Redesigning a Small Protein Against a Bacterial EIIB Domain

Let's begin with the starting design, a 64-residue minibinder, and how it sat on its target. The target was the PTS EIIB type-3 domain-containing protein from *Eggerthia catenaformis*; domains of this family pass phosphate along during bacterial sugar uptake. Every structure and outcome described here was computed, not measured, so real binding could turn out differently.

Target sequence: MRNIEIFKKWMIYQASDIPGMRIKEKNHTLYLSYKEKLALIKISTNNVIEESVHDRYGDGLFYLYYDFEHYSLAVSFFQAMLRVLIREENLFYHRILLCCSGGMTTSYFKLKMNKYLRLAHAPYYVEASALSDMGMIAHLYDAVFVAPQMTFAINRLKKEFPDKKIVPIDSEIFASYDCGKLYTLFTELLD
Starting design: MIYLLSFKATRRSSRAAFRLARRLVRRARRRLRRRHGSSARSIVLAVSPDSDGRYHIEIVISVR

A model of the two together, with the target as the first chain:
């Protein structure tokens, strides 16, 4: 089974786990309906994925077009679209990217942080990604927080993304998974 | 080695932003095929709203 076919099945599985989500597949397109919003995910035979979200009036809220090359990037792109699809219209969420080494990020800290943010009713959402993916994904996020082992890259990242807020995470915060202190950093940067 | 080519624009309406996005993708595909061949490229294009009600369009092309 090709990686793009596995990714399609994974997207269907992820969407089916969301209460209120309706899923239909027709002619290589996934239709995800959530409340009054509709997402379309077109999977072409030439390994192109196109994602869009529309409101009840048919107006576009989100659009992505990309070549499917890296599974981890495709996952991040789907999650970015999904956040627009399921978010309430009157709520604004700050999009936070944790940059770390090695492609797969600190999944535990990301999961723990998002749980903390939900319980605090805070308008932030966290994803994690490797440094090598930053050029392709950073524009989907409002700020980038850099893991302490990647501190050497901060000046390069600031030069590469001069309009992006790029902030190091203290090693004690990262090592102890201190969600409260990390949350304070989010509010200091983005409030 | 990878290098990135990017273009940014803003539009006030999502309709105008989506039209520009589709044109940019078609133009980028055609131009990159001529200059770099078919096996060395990927494109990421995004349209996203900001807090000011405008729509940001960004296309990023990686060349290997």
């Amino acid at each position: 089974m090709r990686n793009i076919e596995i990714f399609k099945k994974w997207m269907i599985y992820q969407a089916s786990d969301i209460p209120g989500m309706r899923i239909k597949e027709k002619n290589h397109t996934l239709y995800l309906s959530y409340k009054e919003k509709l997402a379309l995910i077109k999977i072409s035979t030439n390994n192109v994925i196109e994602e869009s979200v529309h409101d009840r009036y048919g107006d576009g809220l989100f659009y992505l077009y990309y070549d499917f090359e890296h599974y981890s990037l495709a996952v991040s792109f789907f999650q970015a679209m999904l956040r627009v699809l399921i978010r309430e219209e009157n709520l604004f969420y700050h999009r936070i990217l944790l940059c770390c080494s090695g492609g797969m990020t600190t999944s535990y800290f990301k999961l723990k942080m998002n749980k903390y943010l939900r319980l605090a009713h805070a308008p932030y959402y966290v994803e994690a990604s490797a440094l090598s993916d930053m050029g392709m994904i950073a524009h989907l996020y409002d700020a980038v927080f850099v893991a302490p082992q990647m501190t050497f890259a901060i000046n390069r990242l600031k030069k590469e993304f001069p309009d992006k807020k790029i902030v190091p995470i203290d090693s004690e915060i990262f090592a102890s998974y201190d969600c409260g202190k990390l949350y304070t950093l989010f509010t200091e940067l983005l409030d | 080695m990878i290098y990135l080519l990017s273009f940014k624009a803003t539009r006030r309406s999502s309709r105008a932003a989506f039209r520009l996005a589709r044109r940019l993708v078609r133009r980028a595909r055609r131009r990159l095929r001529r200059r770099h061949g078919s096996s060395a490229r990927s494109i990421v294009l995004a349209v996203s709203p900001d807090s000011d009600g405008r729509y940001h369009i960004e296309i990023v092309i990686s060349v290997r």

The binder's second strand lay along the target strand from Leu61 to Asp67. Backbone hydrogen bonds linked binder Ile43 to target Asp67, Leu45 to Tyr65, and Val47 to Tyr63. Binder Val44 packed against target Tyr66, Phe77, Met136 and His139. The first helix covered the same target strand, with Phe18 on Gly60 and Tyr63, Val25 on Tyr65, and Arg29 paired with Asp67. Ser42 sat by target Asp67 and Glu69, both acidic. Each mutant below was built on the working design, meaning the best one so far.

1. The first mutant carried Ile43→Leu + Val44→Glu + Ala46→Lys, all on the second strand. It was predicted to be severely damaging, and the working design stayed as it was. Ile43 had packed on target Tyr65 and bonded through its backbone to Asp67, Val44 had filled a mostly nonpolar patch around Phe77 and Met136, and Ala46 had only grazed the target. The mutant's pose was too uncertain to read. A likely factor is the charge that Glu44 would bring to that nonpolar patch, though the three mutations were never separated.

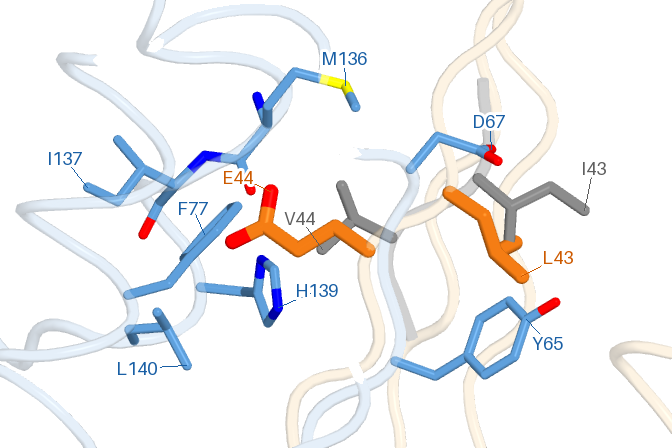
Ile43→Leu and Val44→Glu laid onto the earlier pose, with the old side chains in gray, the new ones in orange, and target residues including Tyr65, Asp67, Phe77 and Met136 in blue. Only one of the repeated predictions is pictured each time, with dashes for its possible hydrogen bonds; only those that persist from model to model count as bonds in the text.

2. Next came Val25→Leu in the first helix + Ser42→Arg + Asp50→Asn in the second strand. This mutant outperformed the working design in silico by a wide margin, and all three mutations were carried forward. Leu25 still packed on target Tyr65. Ser42 had hydrogen-bonded to target Glu69; Arg42 formed a salt bridge with it and kept its packing on Asp67. Asn50 gained a hydrogen bond to Asp142, where Asp50 had made no steady contact. Arg29 lost its salt bridge with Asp67. Arginine's positive charge probably suits this acidic corner, but the gain belongs to the trio.

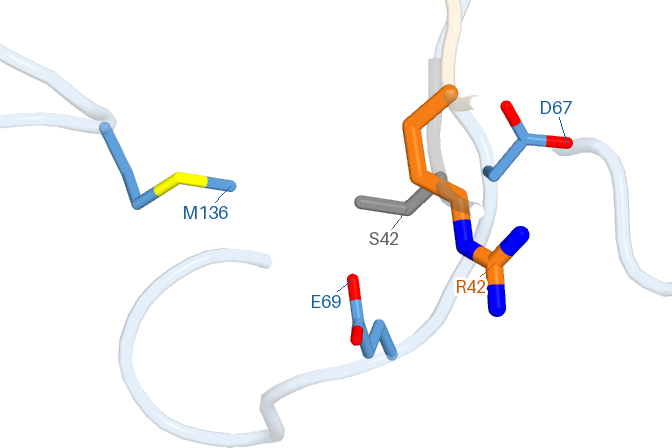
Ser42→Arg beside target residues Asp67, Glu69 and Met136.

3. Here the mutations were Arg42→Asn + Val47→Leu + Ser48→Trp, all on the second strand. The mutant came out far behind in the prediction and was dropped. In the working design, Arg42 held its salt bridge with target Glu69, Val47 packed on Tyr63 while pairing with its backbone, and Ser48 touched Phe62 and hydrogen-bonded to Arg95. No reliable new contacts could be read. Asparagine has no charge to offer Glu69, which may have contributed; the larger side chains at 47 and 48 are equally open to suspicion.

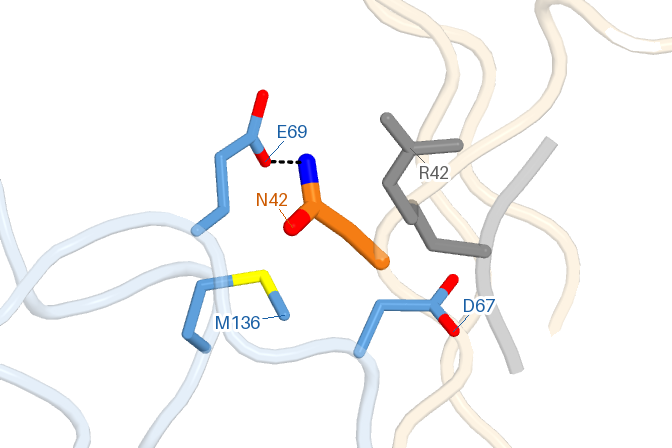
Arg42→Asn beside target residues Asp67, Glu69 and Met136.

4. This mutant combined Arg42→Glu + Val44→Met + Asn50→Ser. It was predicted to be strongly harmful, so the working design kept Arg42, Val44 and Asn50. Those residues had given a salt bridge to target Glu69, packing on Tyr66, and a hydrogen bond to Asp142, respectively. The prediction did not settle on a dependable pose for the replacements. Glu42 would put a negative charge near two acidic target residues, so repulsion is a reasonable inference, but the effects of Met44 and Ser50 cannot be separated from it.

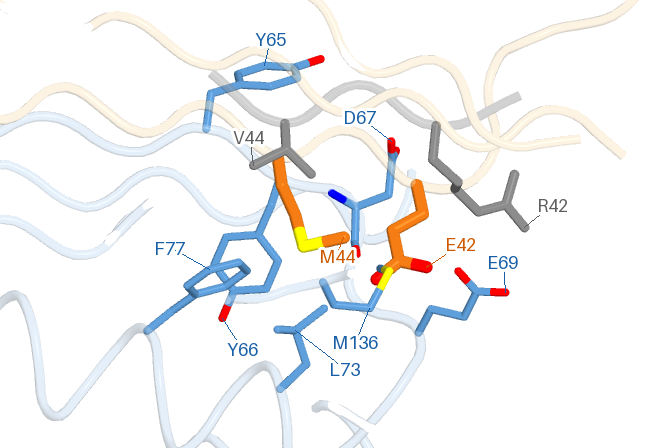
Arg42→Glu and Val44→Met laid onto the earlier pose, near target residues including Tyr66, Asp67, Glu69 and Met136.

5. Now three nonpolar swaps: Ile43→Leu + Val47→Ile on the second strand, and Tyr55→Met on the third. Together they underperformed badly in silico, and none was kept. Ile43 and Val47 had packed on target Tyr65 and Tyr63, each with a backbone hydrogen bond to the target strand. Tyr55 had packed on Leu61 and Phe92. Where the new side chains would rest remained unclear. Methionine lacks tyrosine's aromatic ring, which may have weakened the contact with Phe92, but the trial does not isolate that change.

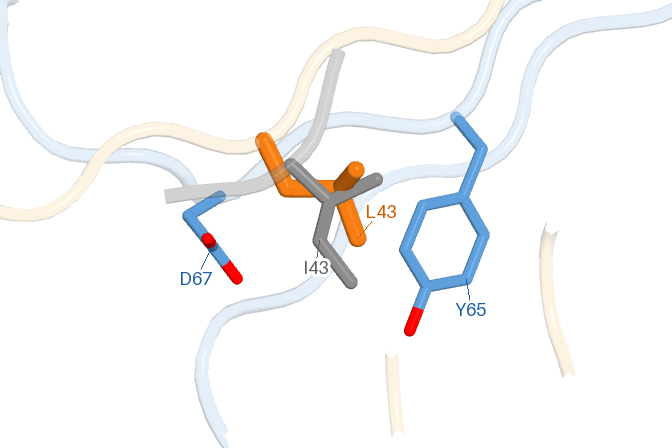
Ile43→Leu beside target residues Tyr65 and Asp67.

6. The mutations this time were Leu4→Tyr on the first strand + Ser48→Phe on the second + Ser51→Ala in the loop that follows. The mutant came out ahead in the prediction, and all three entered the working design. Tyr4 packed on target Met136, where Leu4 had made no steady contact. Phe48 gave up serine's hydrogen bond to Arg95 but packed on Phe62, Arg95 and Leu140. Ala51 lost the hydrogen bond to His94 and gained a backbone pairing with Tyr93. Phenylalanine's larger nonpolar surface probably helped at 48, although the trio shares the credit.

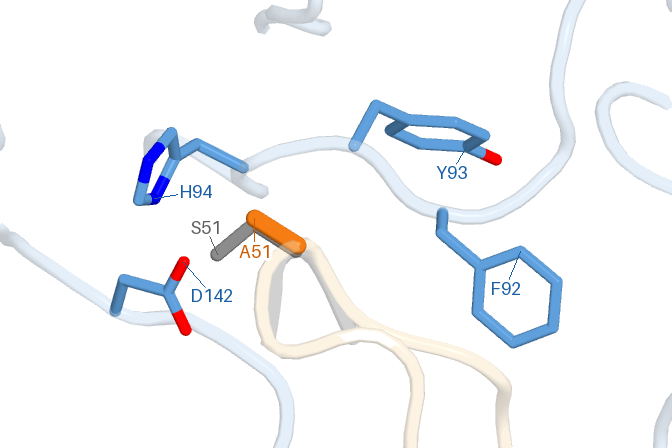
Ser51→Ala beside target residues Phe92, Tyr93, His94 and Asp142.

7. The following mutant had Ile43→Lys + Phe48→Lys + Asn50→Asp on the second strand. It was predicted to be highly damaging and was set aside. Ile43 had packed on target Tyr65, Phe48 had covered Phe62 and Leu140 beside Arg95, and Asn50 had hydrogen-bonded to Asp142. The mutant's arrangement could not be modelled with confidence. Lys48 would place a positive charge near Arg95 and lose the aromatic surface, a plausible source of trouble, though Lys43 may have mattered as much.

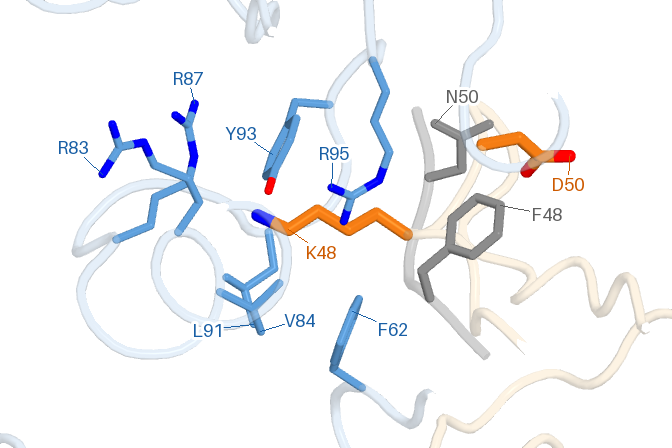
Phe48→Lys and Asn50→Asp laid onto the earlier pose, near target residues including Phe62, Leu91, Tyr93 and Arg95.

8. Asn50→Asp returned, now with Glu58→Val on the third strand. The pair was predicted to be tolerated, with essentially no change, and the working design was left alone. Asp50 lost the hydrogen bond to target Asp142 and packed on Phe92 instead. Val58, like Glu58, only skimmed His139 and Leu140. Nearby, Pro49 let go of Leu91 and Phe92, while Ala51 exchanged its backbone bond with Tyr93 for packing on Phe92. The Asn50 hydrogen bond therefore seemed dispensable here, unless Val58 hid a small cost.

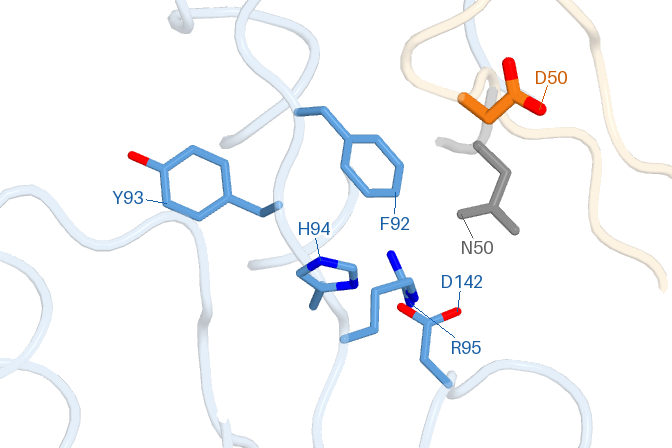
Asn50→Asp beside target residues Phe92, Tyr93, His94, Arg95 and Asp142.

9. Two strand positions changed together: Leu45→Val + Asn50→Val. This mutant was far behind in the prediction, so Leu45 and Asn50 stayed. Yet Val45 still packed on target Tyr63 and kept its backbone pairing with Tyr65. Val50 lost the hydrogen bond to Asp142 and merely brushed Phe92, while Pro49 and Ala51 lost contacts with Leu91 and Tyr93. Valine is smaller than leucine and may fill the space over Tyr63 less well, but the listed contacts do not fully account for so large a drop.

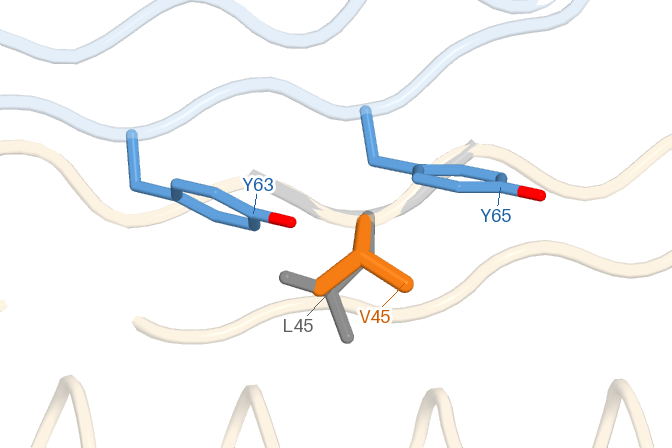
Leu45→Val beside target residues Tyr63 and Tyr65.

10. Then came Arg41→Ala, just before the second strand, + Leu45→Met + Phe48→Pro within it. The prediction called the combination very harmful, and it was rejected. Arg41 had little contact with target Asp67. Leu45 was paired with Tyr65 and packed on Tyr63, and Phe48 was packed on Phe62, Arg95 and Leu140. The replacements had no trustworthy placement. Proline would remove the aromatic ring from position 48, a likely loss, but Met45 sat in a sensitive place too.

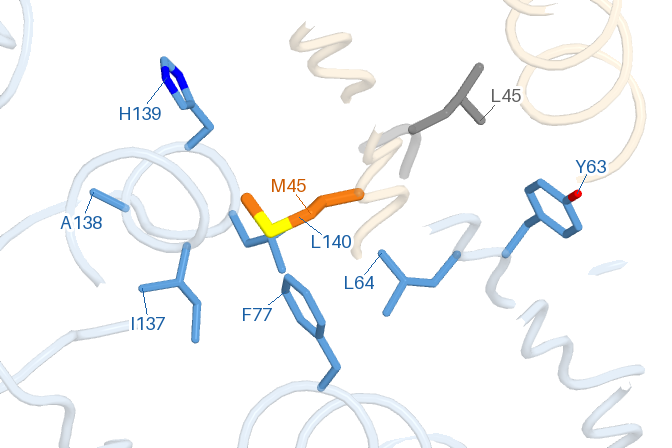
Leu45→Met laid onto the earlier pose, near target residues including Tyr63, Leu64, Phe77 and Leu140.

11. This mutant paired Leu45→Ile with Ala51→Met. It underperformed by a large margin in silico, and neither mutation was carried on. Ile45 preserved both the packing on target Tyr63 and the backbone pairing with Tyr65. Met51 reached more of the target, touching Phe92, Tyr93, His94 and Pro123, but the backbone bond to Tyr93 disappeared. Asn50 also lost Asp142, Pro49 lost Leu91, and Tyr55 lost Phe92. Methionine's bulk may have disturbed its neighbors; the extra contacts brought no predicted benefit.

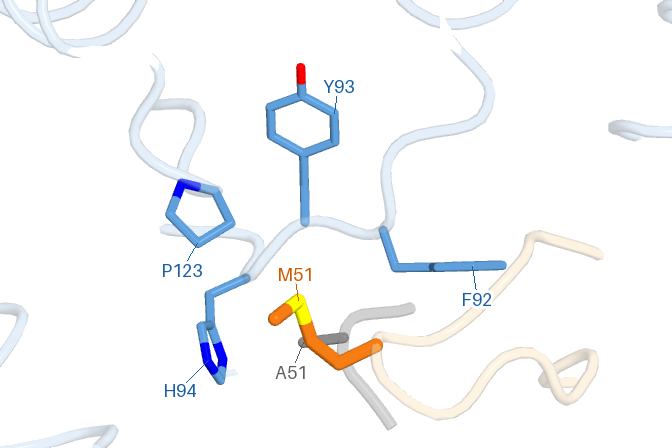
Ala51→Met beside target residues Phe92, Tyr93, His94 and Pro123.

12. The next set was Leu45→Phe + Pro49→Tyr on the second strand and Ser62→Gln on the third. It was predicted to be severely damaging, leaving the working design unchanged. Leu45 had its usual place on target Tyr63, Pro49 packed on Leu91 and Phe92 with a backbone hydrogen bond to Arg95, and Ser62 came only marginally near Met136. The new interface was not resolved well enough to compare. Both Phe45 and Tyr49 are bulkier than what they replaced, so crowding is possible but unproven.

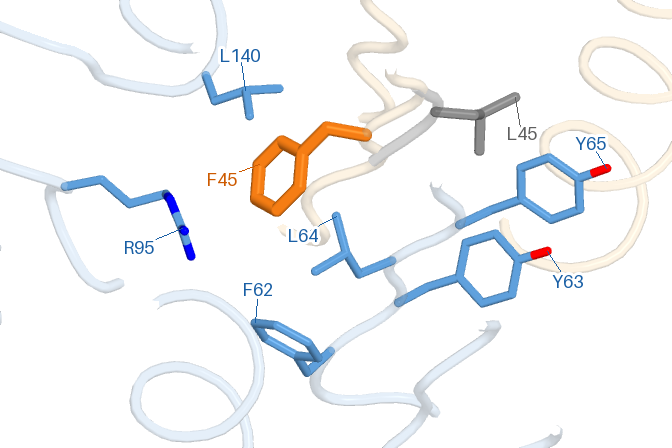
Leu45→Phe beside target residues including Tyr63, Leu64, Tyr65 and Leu140.

13. Attention moved toward the end of the binder with Gly53→Val + Val60→Ser + Arg64→Gln. The mutant was a long way behind in the prediction, and all three original residues remained. Val60 had packed on target His139; Gly53 made slight contact with Phe92, and Arg64 had no lasting contact at all. The mutant's own contacts stayed undetermined. Serine is smaller and more polar than valine, which could weaken packing at 60, but the old contacts alone explain little of so large an effect.

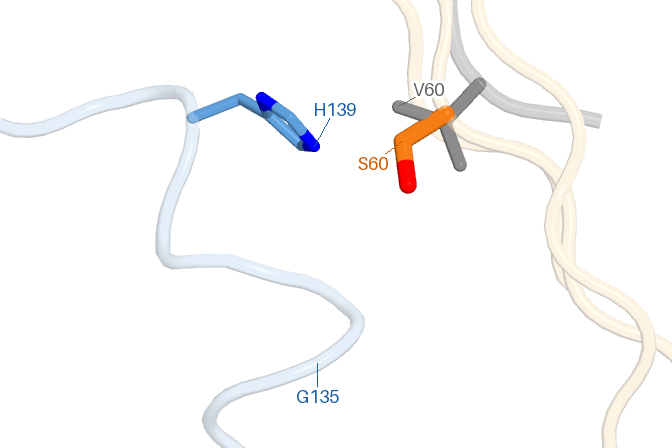
Val60→Ser beside target residues Gly135 and His139.

14. Leu45→Phe was tried again, this time with Val47→Ala. The pair was predicted to be strongly harmful and went no further. Both original residues packed on target Tyr63, and both took part in the backbone pairing, Leu45 with Tyr65 and Val47 with Tyr63. The prediction offered no firm picture of the altered strand. Alanine would leave less side chain against Tyr63, a possible cost, while the larger Phe45 could have been a problem of its own.

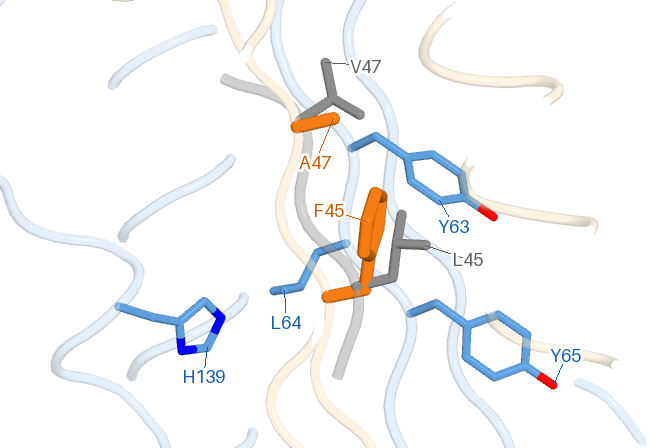
Leu45→Phe and Val47→Ala beside target residues Tyr63, Leu64, Tyr65 and His139.

15. This mutant joined Phe18→Thr in the first helix to Leu45→Ile + Phe48→Tyr in the second strand. It fell far short of the working design in silico, which therefore kept all three residues. Phe18 had packed on target Gly60, Phe62 and Tyr63, close to the surfaces used by Leu45 and Phe48. How the mutant would sit was left in doubt. Threonine has no aromatic ring to place against Phe62 and Tyr63, a probable weakness, but the single causes remain tangled.

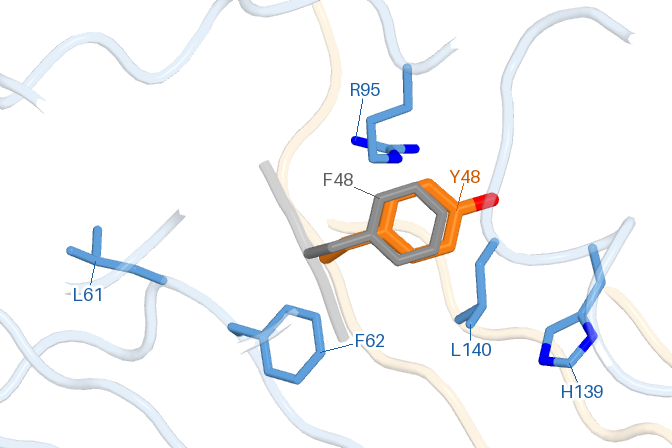
Phe48→Tyr beside target residues Leu61, Phe62, Arg95, His139 and Leu140.

16. Arg29→Lys in the first helix was combined with Glu58→Val on the third strand. The pair was predicted to be advantageous, and both mutations joined the working design. Lys29 packed on target Tyr65, which Arg29 had hardly reached. Val58 packed on His139 and Leu140, where Glu58 had made only fleeting contact. Ser6 gained a hydrogen bond to His139, and Val44 gained packing on Leu140. Nonpolar valine probably suits Leu140 better than charged glutamate, but Glu58→Val had shown no benefit alongside Asn50→Asp, so its share is uncertain.

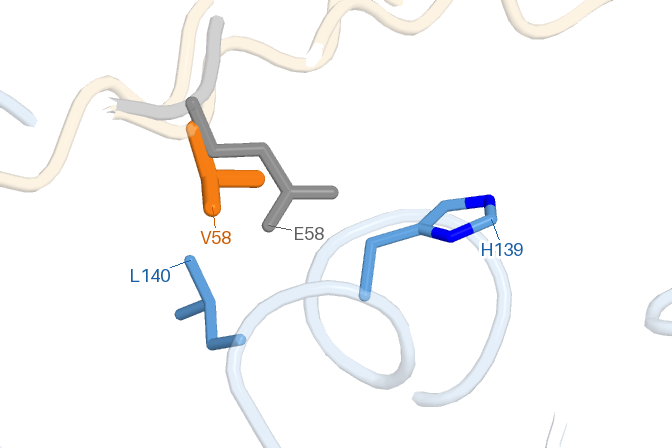
Glu58→Val beside target residues His139 and Leu140.

17. Val44→Leu on the second strand was tested with Tyr55→Trp on the third. The mutant was predicted to be harmless, roughly level with the working design, and was not adopted. Leu44 kept target Met136 and Leu140 and added Leu64, Phe77 and Ile137. Trp55 held the same two partners as Tyr55, Leu61 and Phe92. Lys8 gained packing on His139 as Val60 lost it. Leucine's greater size likely explains the wider contact, yet that contact earned no clear predicted gain.

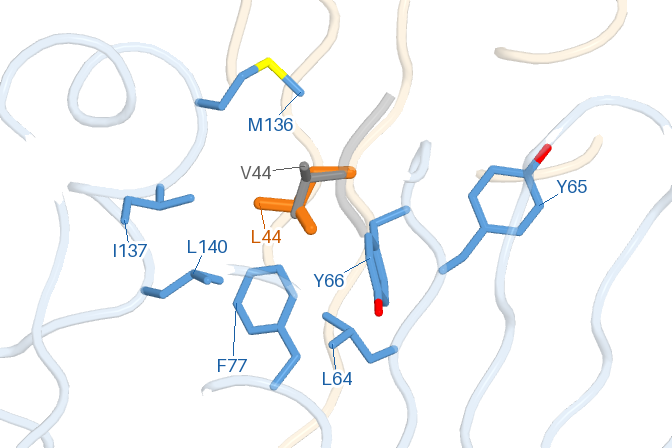
Val44→Leu beside target residues including Leu64, Phe77, Met136, Ile137 and Leu140.

18. Ser6→Pro on the first strand was joined with Tyr55→Trp. This too was predicted to be tolerated, about equal to the working design, which did not change. Pro6 still packed on target His139 but lost the hydrogen bond that Ser6 had made. Trp55 again packed on Leu61 and Phe92. Tryptophan is aromatic like tyrosine, which probably explains why the contact survived. Any small effects of the two mutations could have cancelled out.

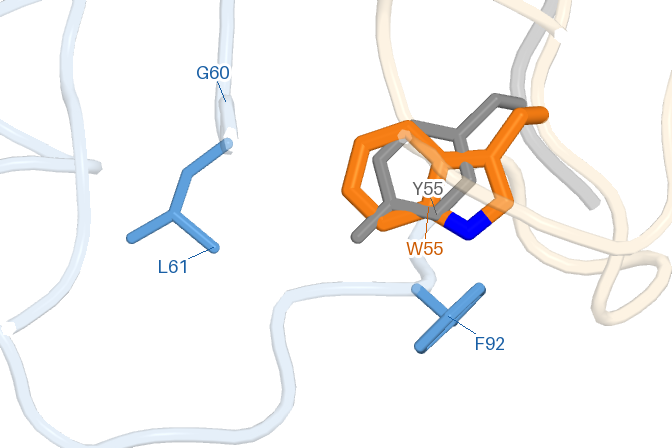
Tyr55→Trp beside target residues Gly60, Leu61 and Phe92.

The best design overall was therefore the one carrying Arg29→Lys + Glu58→Val on top of the earlier accepted mutations. It was predicted to be far better than the starting design, and it differed from it at eight positions: Tyr4, Leu25, Lys29, Arg42, Phe48, Asn50, Ala51 and Val58.

Final design: MIYYLSFKATRRSSRAAFRLARRLLRRAKRRLRRRHGSSARRIVLAVFPNADGRYHIVIVISVR

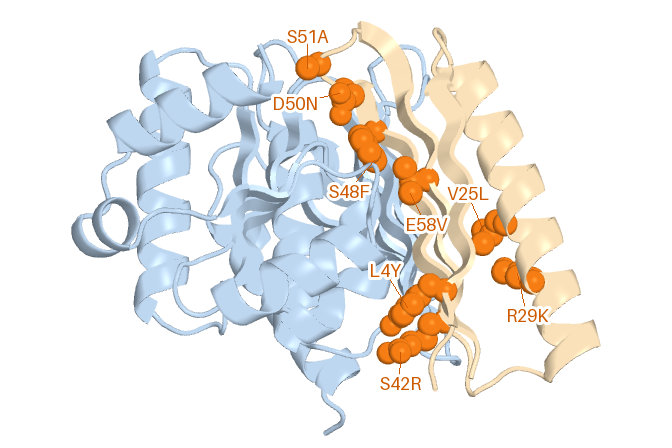
The whole final complex, with the target in pale blue, the binder in pale orange, and the side chains that differ from the start as orange spheres.

So what does this target want from a binder? The predictions favor a strand laid along target residues Tyr63 to Asp67, with nonpolar Ile43, Leu45 and Val47 held in place. Every mutant altering one of these did much worse. Position 45 looked especially strict, since valine, isoleucine, methionine and phenylalanine all appeared in failed mutants, but always with other mutations.

At 44, a nonpolar side chain fits: valine worked and leucine was tolerated, whereas glutamate and methionine appeared only in failed groups. At 42, the acidic pair Asp67 and Glu69 favors arginine over a neutral or negative side chain. Position 48 favors phenylalanine against Phe62 and Leu140; tryptophan, lysine, proline and tyrosine all sat in losing combinations.

Around the edges, the predictions favor aromatic residues at 18 and 55, with tryptophan an acceptable alternative at 55, and valine at 58 and 60 near His139. Small Ala51 looks safer than methionine. Asn50 can apparently become aspartate, and Ser6 can become proline, at little predicted cost. One spot remains untested: the binder's Lys8 lies close to the target's Lys164, two like charges that a neutral or acidic residue might relieve.

The things to avoid are charge in the nonpolar patches, negative charge beside Asp67 and Glu69, and casual changes to the central strand. Extra contact is not a reliable guide either: Met51 and Leu44 both touched more of the target, and neither mutant was predicted to bind better.